Engineer: The site on this target, a Streptomyces pyridoxamine 5'-phosphate oxidase family protein, is mostly beta strand, with valines, threonines and a methionine near a few charged residues. How does a helical minibinder cover the greasy surface while satisfying the polar groups around it?

The target sequence is: MFQNDAFRPLDRQECLRLLAKVPVGRVVYTRQALPAVLPVNFSLDTDASVLLCTSPGADLLRAVDGVVVAFEADDFDAATRSGWSVVVTGRATVVTDPAEQERLSQAGPLSWMPLRDAVFVRIESEMVTGRELGGALGTR

The starting binder, 84 residues long, is: DKEIERKFKLLRKVEKQMDKGGLDEYLASFIVGELIEDIKKVKDKKEKEKYIKKLEVLLKEVSKFLDPEVRKYLQEKFDELKKS

Folding the sequences together gives this model.
Amino acid sequence: MFQNDAFRPLDRQECLRLLAKVPVGRVVYTRQALPAVLPVNFSLDTDASVLLCTSPGADLLRAVDGVVVAFEADDFDAATRSGWSVVVTGRATVVTDPAEQERLSQAGPLSWMPLRDAVFVRIESEMVTGRELGGALGTR
Amino acid sequence: DKEIERKFKLLRKVEKQMDKGGLDEYLASFIVGELIEDIKKVKDKKEKEKYIKKLEVLLKEVSKFLDPEVRKYLQEKFDELKKS
């Protein structure tokens, strides 16, 4: 195993529960043949897909629609030297269905932009991988 | 195994979008690495051999897009899996 021995792998359900605890992650995608990383506010939908929003015309939209990307979120506590990281790898799609746009626009955590301007991107949770440091999660 | 099947499907999707360089090489390498580790843990010998065979085909397809050092590394890990 190429991981540091201090890291313990997490299963899918543990990863998904941890993702629900933080409001910010990073989309990792290909832009003009180079890797790009964009911090985003996100939430999980009921199907465990990652939901994020951005402005119309953002370069992100053209780069990710229909494309497999990665998304990463983490939470580390420097005082206890413990925490976790989770990577979601899956196909991203721009949400175009008007009923879905309306439903997502009414979700409070994703409405930090004017609702009429928001464009939503969904990343399917096709592969979910995670690691923990320090074992802090074992106490529940 | 559901997780292994999900990863094979995802690797196929990445293979269809690959170009040289960029994030797609990383994504393919990441998924292959995860598959190798998962297949190591498969207890049923017949199922394990099925997955090894399936991974061998896909690894060959994605390898033509990989940096030579990454290709060598993944091939070494895969060869270790075949011997186990």

Analyst: It approaches with its first two helices. All the structures here, and all verdicts on binding, come from computation rather than measurement. Each variant is compared with the baseline, the best design so far.

Engineer: Does the binder mutation Glu34Thr push affinity up or down?

Analyst: Down, and sharply, in the prediction. Glu34, in helix 2, lies against the target's Met127 and Thr129, whereas the threonine variant has no reliable placement. A short, branched side chain may lack the reach, and it suits a helix less well.

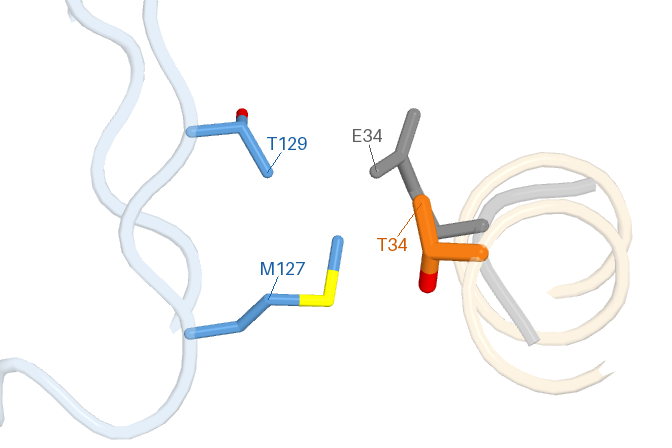
Glu34Thr near the target's Met127 and Thr129, with the old side chain gray, the new one orange and target residues blue. These views use one predicted model apiece and draw its polar contacts as dashes; the discussion ignores those that don't recur across predictions.

Engineer: What is the expected effect of Gly22Pro?

Analyst: It is expected to enhance binding, and it becomes the baseline. Gly22, at the start of helix 2, only grazes the target's Thr30, Ala33 and Leu34. Proline rests against target Pro35, although binder Leu23 loses a backbone hydrogen bond to Thr30. The new contact or a stiffer helix start may outweigh that loss.

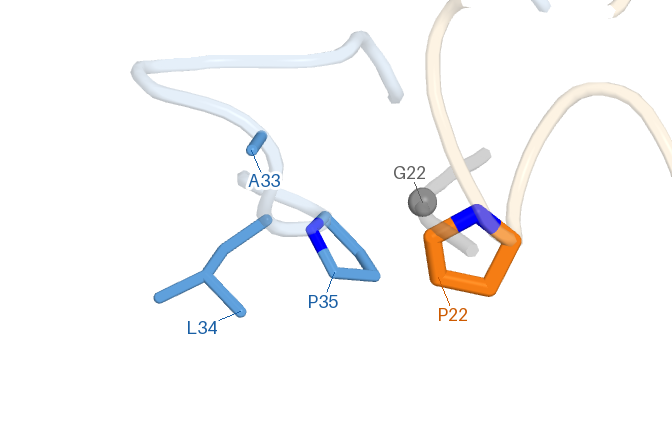
Gly22Pro with the target's Ala33, Leu34 and Pro35.

Engineer: Does Ser63Glu favour or disfavour binding?

Analyst: Neither, by the prediction, so the baseline keeps serine. The position is in helix 3, and neither side chain has a lasting contact with the target.

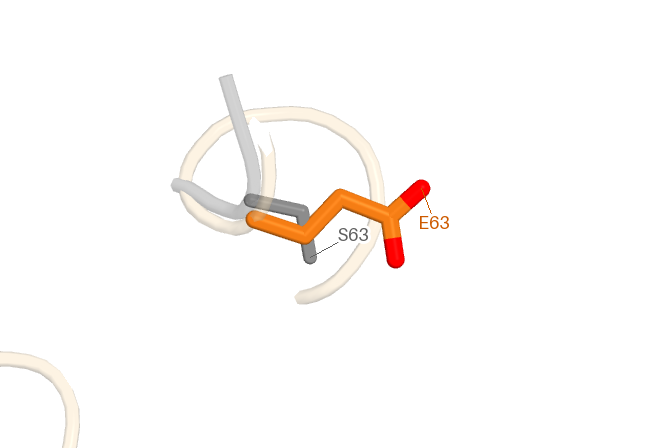
Ser63Glu, with no target residue close enough to be drawn.

Engineer: Does the Leu23Trp variant still hold on as well?

Analyst: No, it is modelled as holding on far less well. Leu23, in helix 2, sits against the target's Val28 and Tyr29. Tryptophan keeps both, adds Thr30 and Pro35, and hydrogen-bonds to the Tyr29 backbone. Those gains don't explain the result; perhaps the bulky ring fits only with strain.

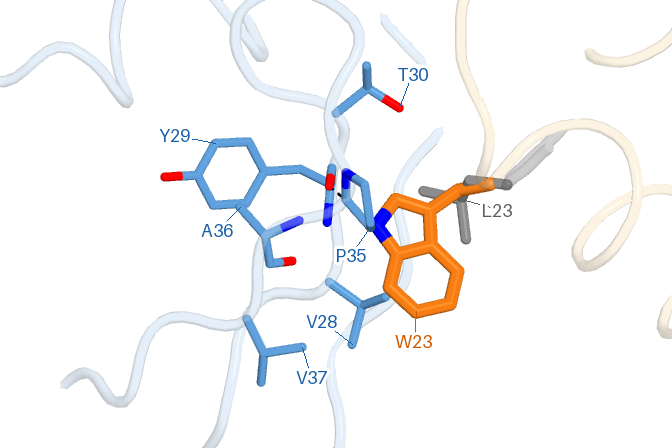
Leu23Trp with the target's Val28, Tyr29, Thr30 and Pro35.

Engineer: Following Glu34Arg, how does the binder compare with the baseline?

Analyst: Its predicted binding is far worse. Glutamate's contacts with target Met127 and Thr129 give way to an uncertain docking. Arginine is long and helix-friendly, so reach alone cannot explain both mutations here. Glutamate's particular shape or charge may matter, though it shows no salt bridge to the target.

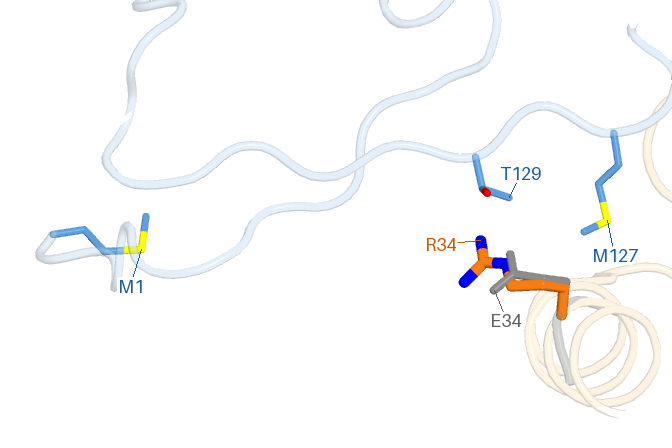
Glu34Arg with the target's Met1, Met127 and Thr129.

Engineer: Which way does Phe30Trp move affinity?

Analyst: Neither way, the prediction suggests, and phenylalanine stays. This helix 2 ring lies on the target's Met127 and Thr129, and tryptophan extends to Val87 as well. Binder Arg6 also gains contact with target Arg12, and binder Leu10 with Met127. There seems to be room for a larger ring, but no reward.

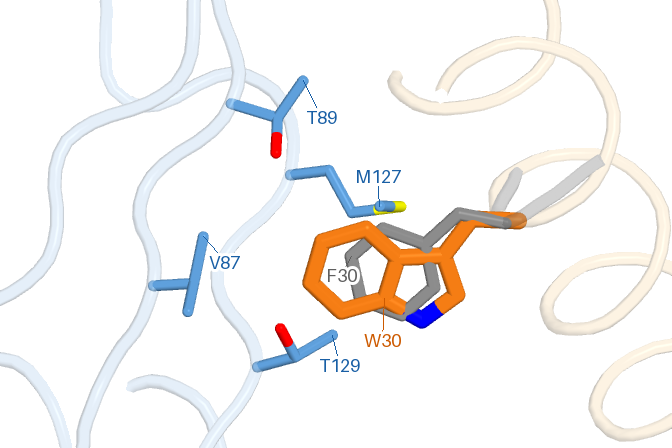
Phe30Trp with the target's Val87, Thr89, Met127 and Thr129.

Engineer: What should I expect from Gln17Ala?

Analyst: Greatly diminished binding is expected. Gln17, in helix 1, touches target Val68 and hydrogen-bonds to its backbone, while the alanine variant cannot be placed with confidence. A methyl group cannot satisfy exposed strand backbone, so the binder probably loses an anchor.

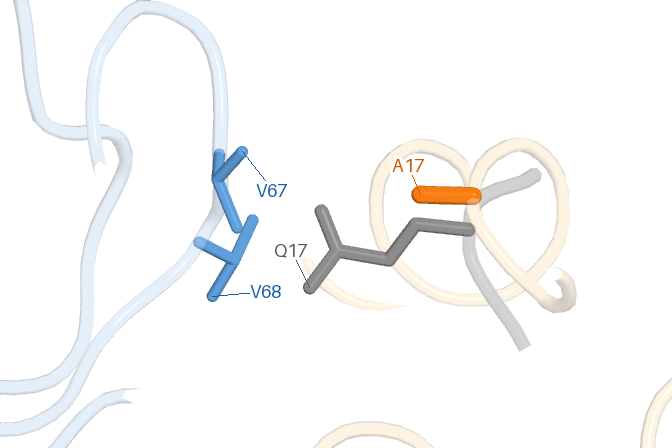
Gln17Ala with the target's Val67 and Val68.

Engineer: Is Asp24Leu favourable or unfavourable?

Analyst: Strongly favourable in the model, so it joins Pro22 in the baseline. Asp24, in helix 2, has no steady partner, and leucine only brushes the target's Thr30, Val67 and Val68. Elsewhere, binder Gln17 gains a hydrogen bond to the Gly66 backbone, Lys20 meets Val67, and Arg6 meets Arg12. Binder Lys13 and Gln17 stop pressing against Val68, and Pro22 leaves Pro35. Replacing a charge beside the valines with a helix-friendly hydrocarbon may let the whole interface settle better.

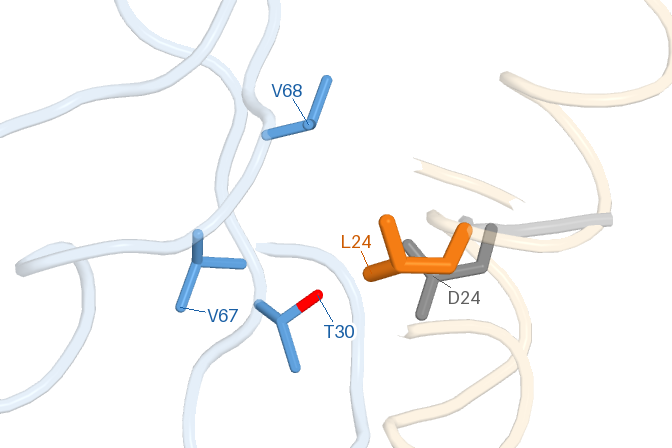
Asp24Leu with the target's Thr30, Val67 and Val68.

Engineer: With Gly21Ala, is the grip as good as before?

Analyst: No, it is predicted to be much weaker. Gly21, in the loop before helix 2, just skims target Ala33, yet with alanine no dependable binding arrangement emerges. So light a contact explains little; the turn may need backbone angles that only glycine adopts easily.

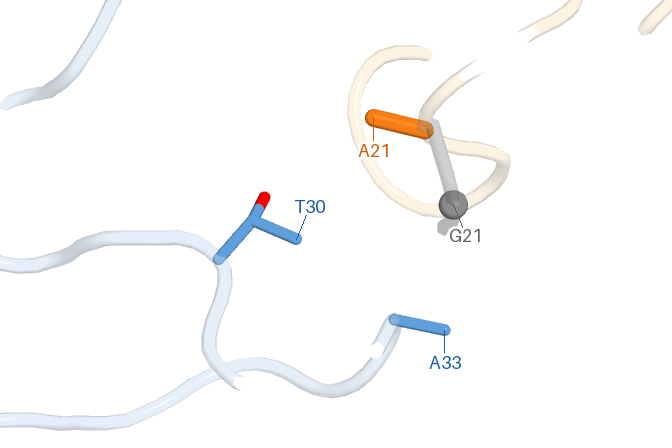
Gly21Ala, laid onto the earlier design's pose, with the target's Thr30 and Ala33.

Engineer: How does Lys13Tyr compare with the baseline?

Analyst: It is computed to bind far worse. Lys13, in helix 1, forms salt bridges with the target's Glu124 and Glu126 and lies along the latter. Tyrosine instead touches and hydrogen-bonds to target Arg91, while binder Leu10 picks up Gly90. These apparently cannot replace a positive charge between two carboxylates.

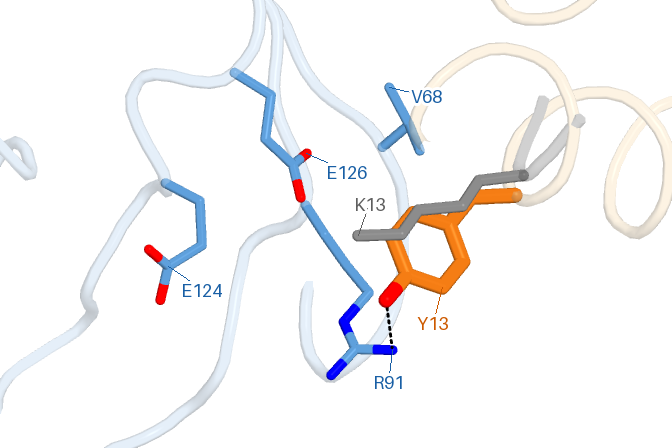
Lys13Tyr with the target's Val68, Arg91, Glu124 and Glu126.

Engineer: Does Lys7Glu raise or lower affinity?

Analyst: It lowers predicted affinity. Lysine and glutamate at this helix 1 position both lean on target Met127, so the contacts don't explain the drop. The reversed charge might be unwelcome with target Glu126 next to that methionine.

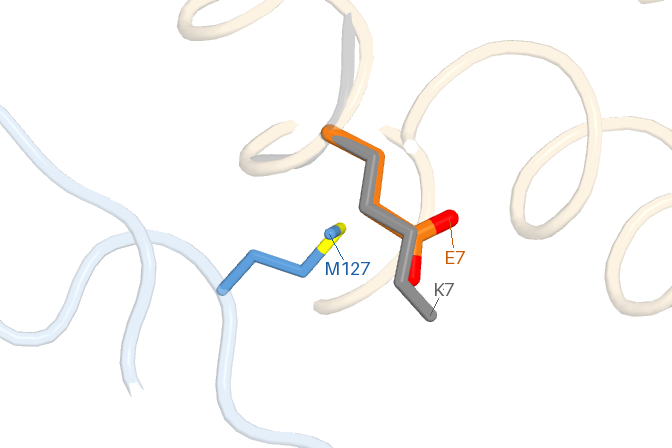
Lys7Glu with the target's Met127.

Engineer: And the expected effect of Lys7Gln?

Analyst: It is expected to diminish binding severely, although the contact with target Met127 again survives. Neutral glutamine fares worse than glutamate, so charge repulsion cannot be the whole story. Both lack lysine's long chain and positive tip, which may matter, but the gap between them is unexplained.

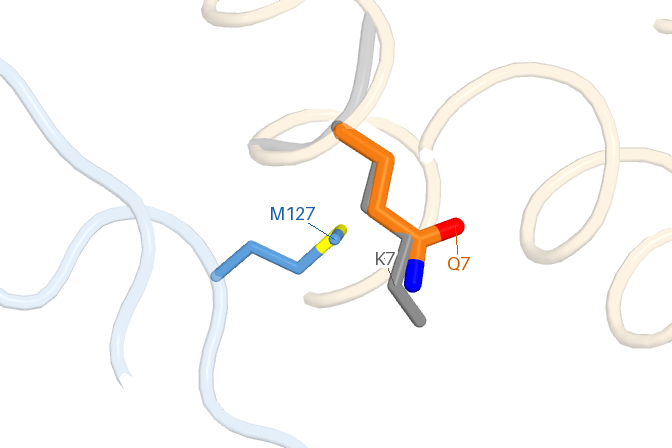
Lys7Gln with the target's Met127.

Engineer: Does Leu24Pro help or hinder binding?

Analyst: It hinders modelled binding heavily. Leucine's light contacts with the target's Thr30, Val67 and Val68 shrink to Thr30 alone, and binder Lys20 loses Val67. Proline is nonpolar too, but it has less reach and may distort the helix here.

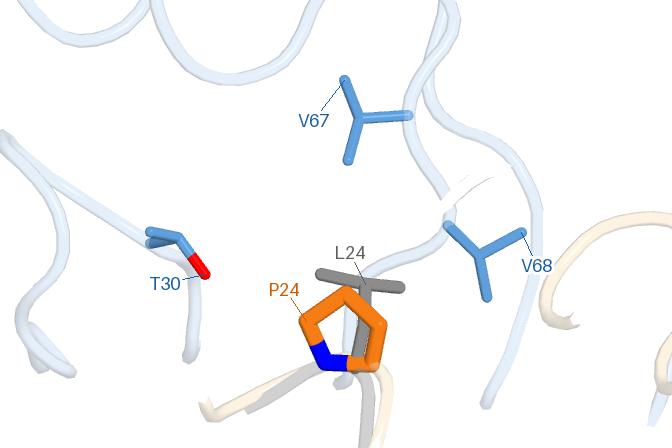
Leu24Pro with the target's Thr30, Val67 and Val68.

Engineer: Does the Lys20Trp variant hold the target as firmly?

Analyst: No, far less firmly, according to the prediction. Lys20, at the end of helix 1, rests on target Val67, and with tryptophan the binder's position becomes doubtful. A slender, flexible chain can probably lie over the valine where a rigid double ring cannot.

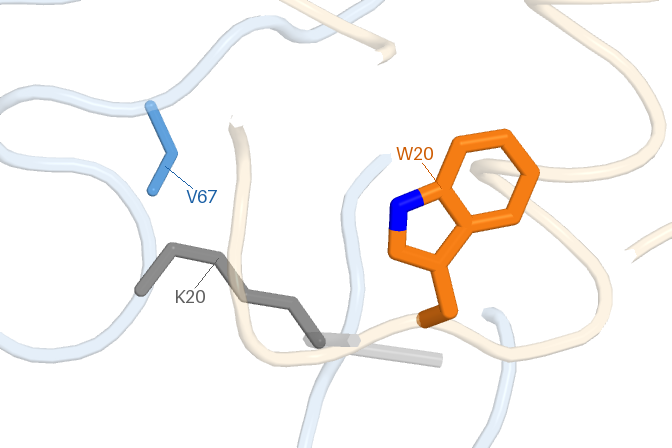
Lys20Trp with the target's Val67.

Engineer: After Phe30Tyr, where does the binder stand?

Analyst: It is predicted to bind comparably, so the baseline is unchanged. Tyrosine keeps the contacts with target Met127 and Thr129 and adds a hydrogen bond to Thr129. That bond may merely replace one to water. As with tryptophan, the aromatic surface seems to be enough.

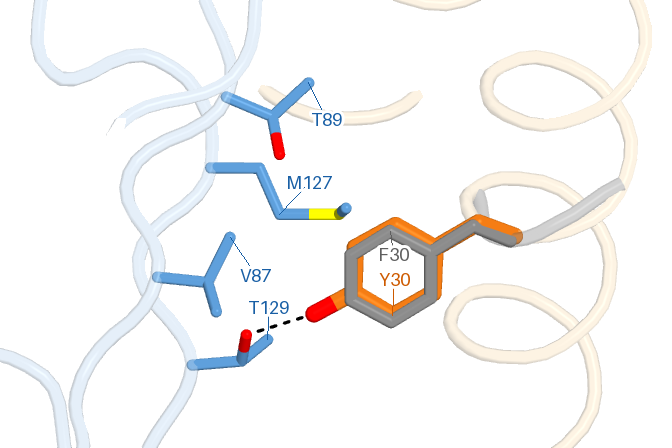
Phe30Tyr with the target's Val87, Thr89, Met127 and Thr129.

Engineer: Is affinity higher or lower with Val14Gln?

Analyst: Much lower, as computed. Val14, in helix 1, nestles against target Val68, and the glutamine variant yields no trustworthy complex. A longer, polar side chain probably disrupts that close hydrophobic fit.

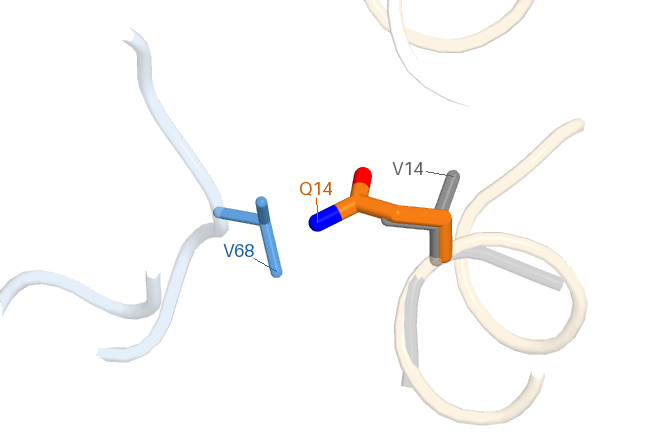
Val14Gln, laid onto the earlier design's pose, with the target's Val68.

Engineer: Which design is best overall?

Analyst: The one carrying Gly22Pro and Asp24Leu. Its interface is predicted with confidence, and its computed binding is far better than the starting design's.

Its sequence is: DKEIERKFKLLRKVEKQMDKGPLLEYLASFIVGELIEDIKKVKDKKEKEKYIKKLEVLLKEVSKFLDPEVRKYLQEKFDELKKS

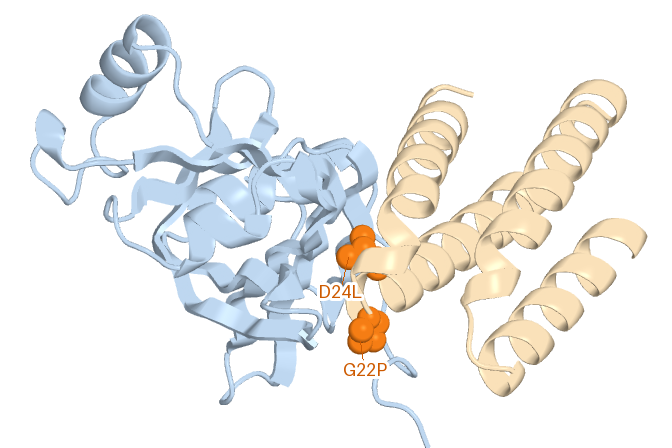
The whole final complex, with the target pale blue, the binder pale orange and the side chains that differ from the start as orange spheres.

Engineer: So what does this target want from a binder?

Analyst: The predictions favour a nonpolar centre with well-placed polar partners. Binder Leu10, Val14 and Leu27 cover target Val68, Leu23 meets Val28 and Tyr29, and Lys7, Phe30, Ile31 and Glu34 surround Met127. Leu10, Leu27 and Ile31 are never varied, so their importance is inferred from contacts alone, as is that of the salt bridge from binder Glu3 to target Arg12.

On the binder, the models favour glutamine at 17 to bond with the backbone of target Gly66 and Val68, and lysine at 13 for Glu124 and Glu126. They also prefer lysine at 7 and 20, glutamate at 34, and glycine, proline and leucine at 21, 22 and 24. Phenylalanine, tyrosine and tryptophan serve about equally at 30. They argue against tryptophan at 20 or 23, a long polar chain at 14, aspartate or proline at 24, and trading the salt bridges at 13 for an aromatic contact.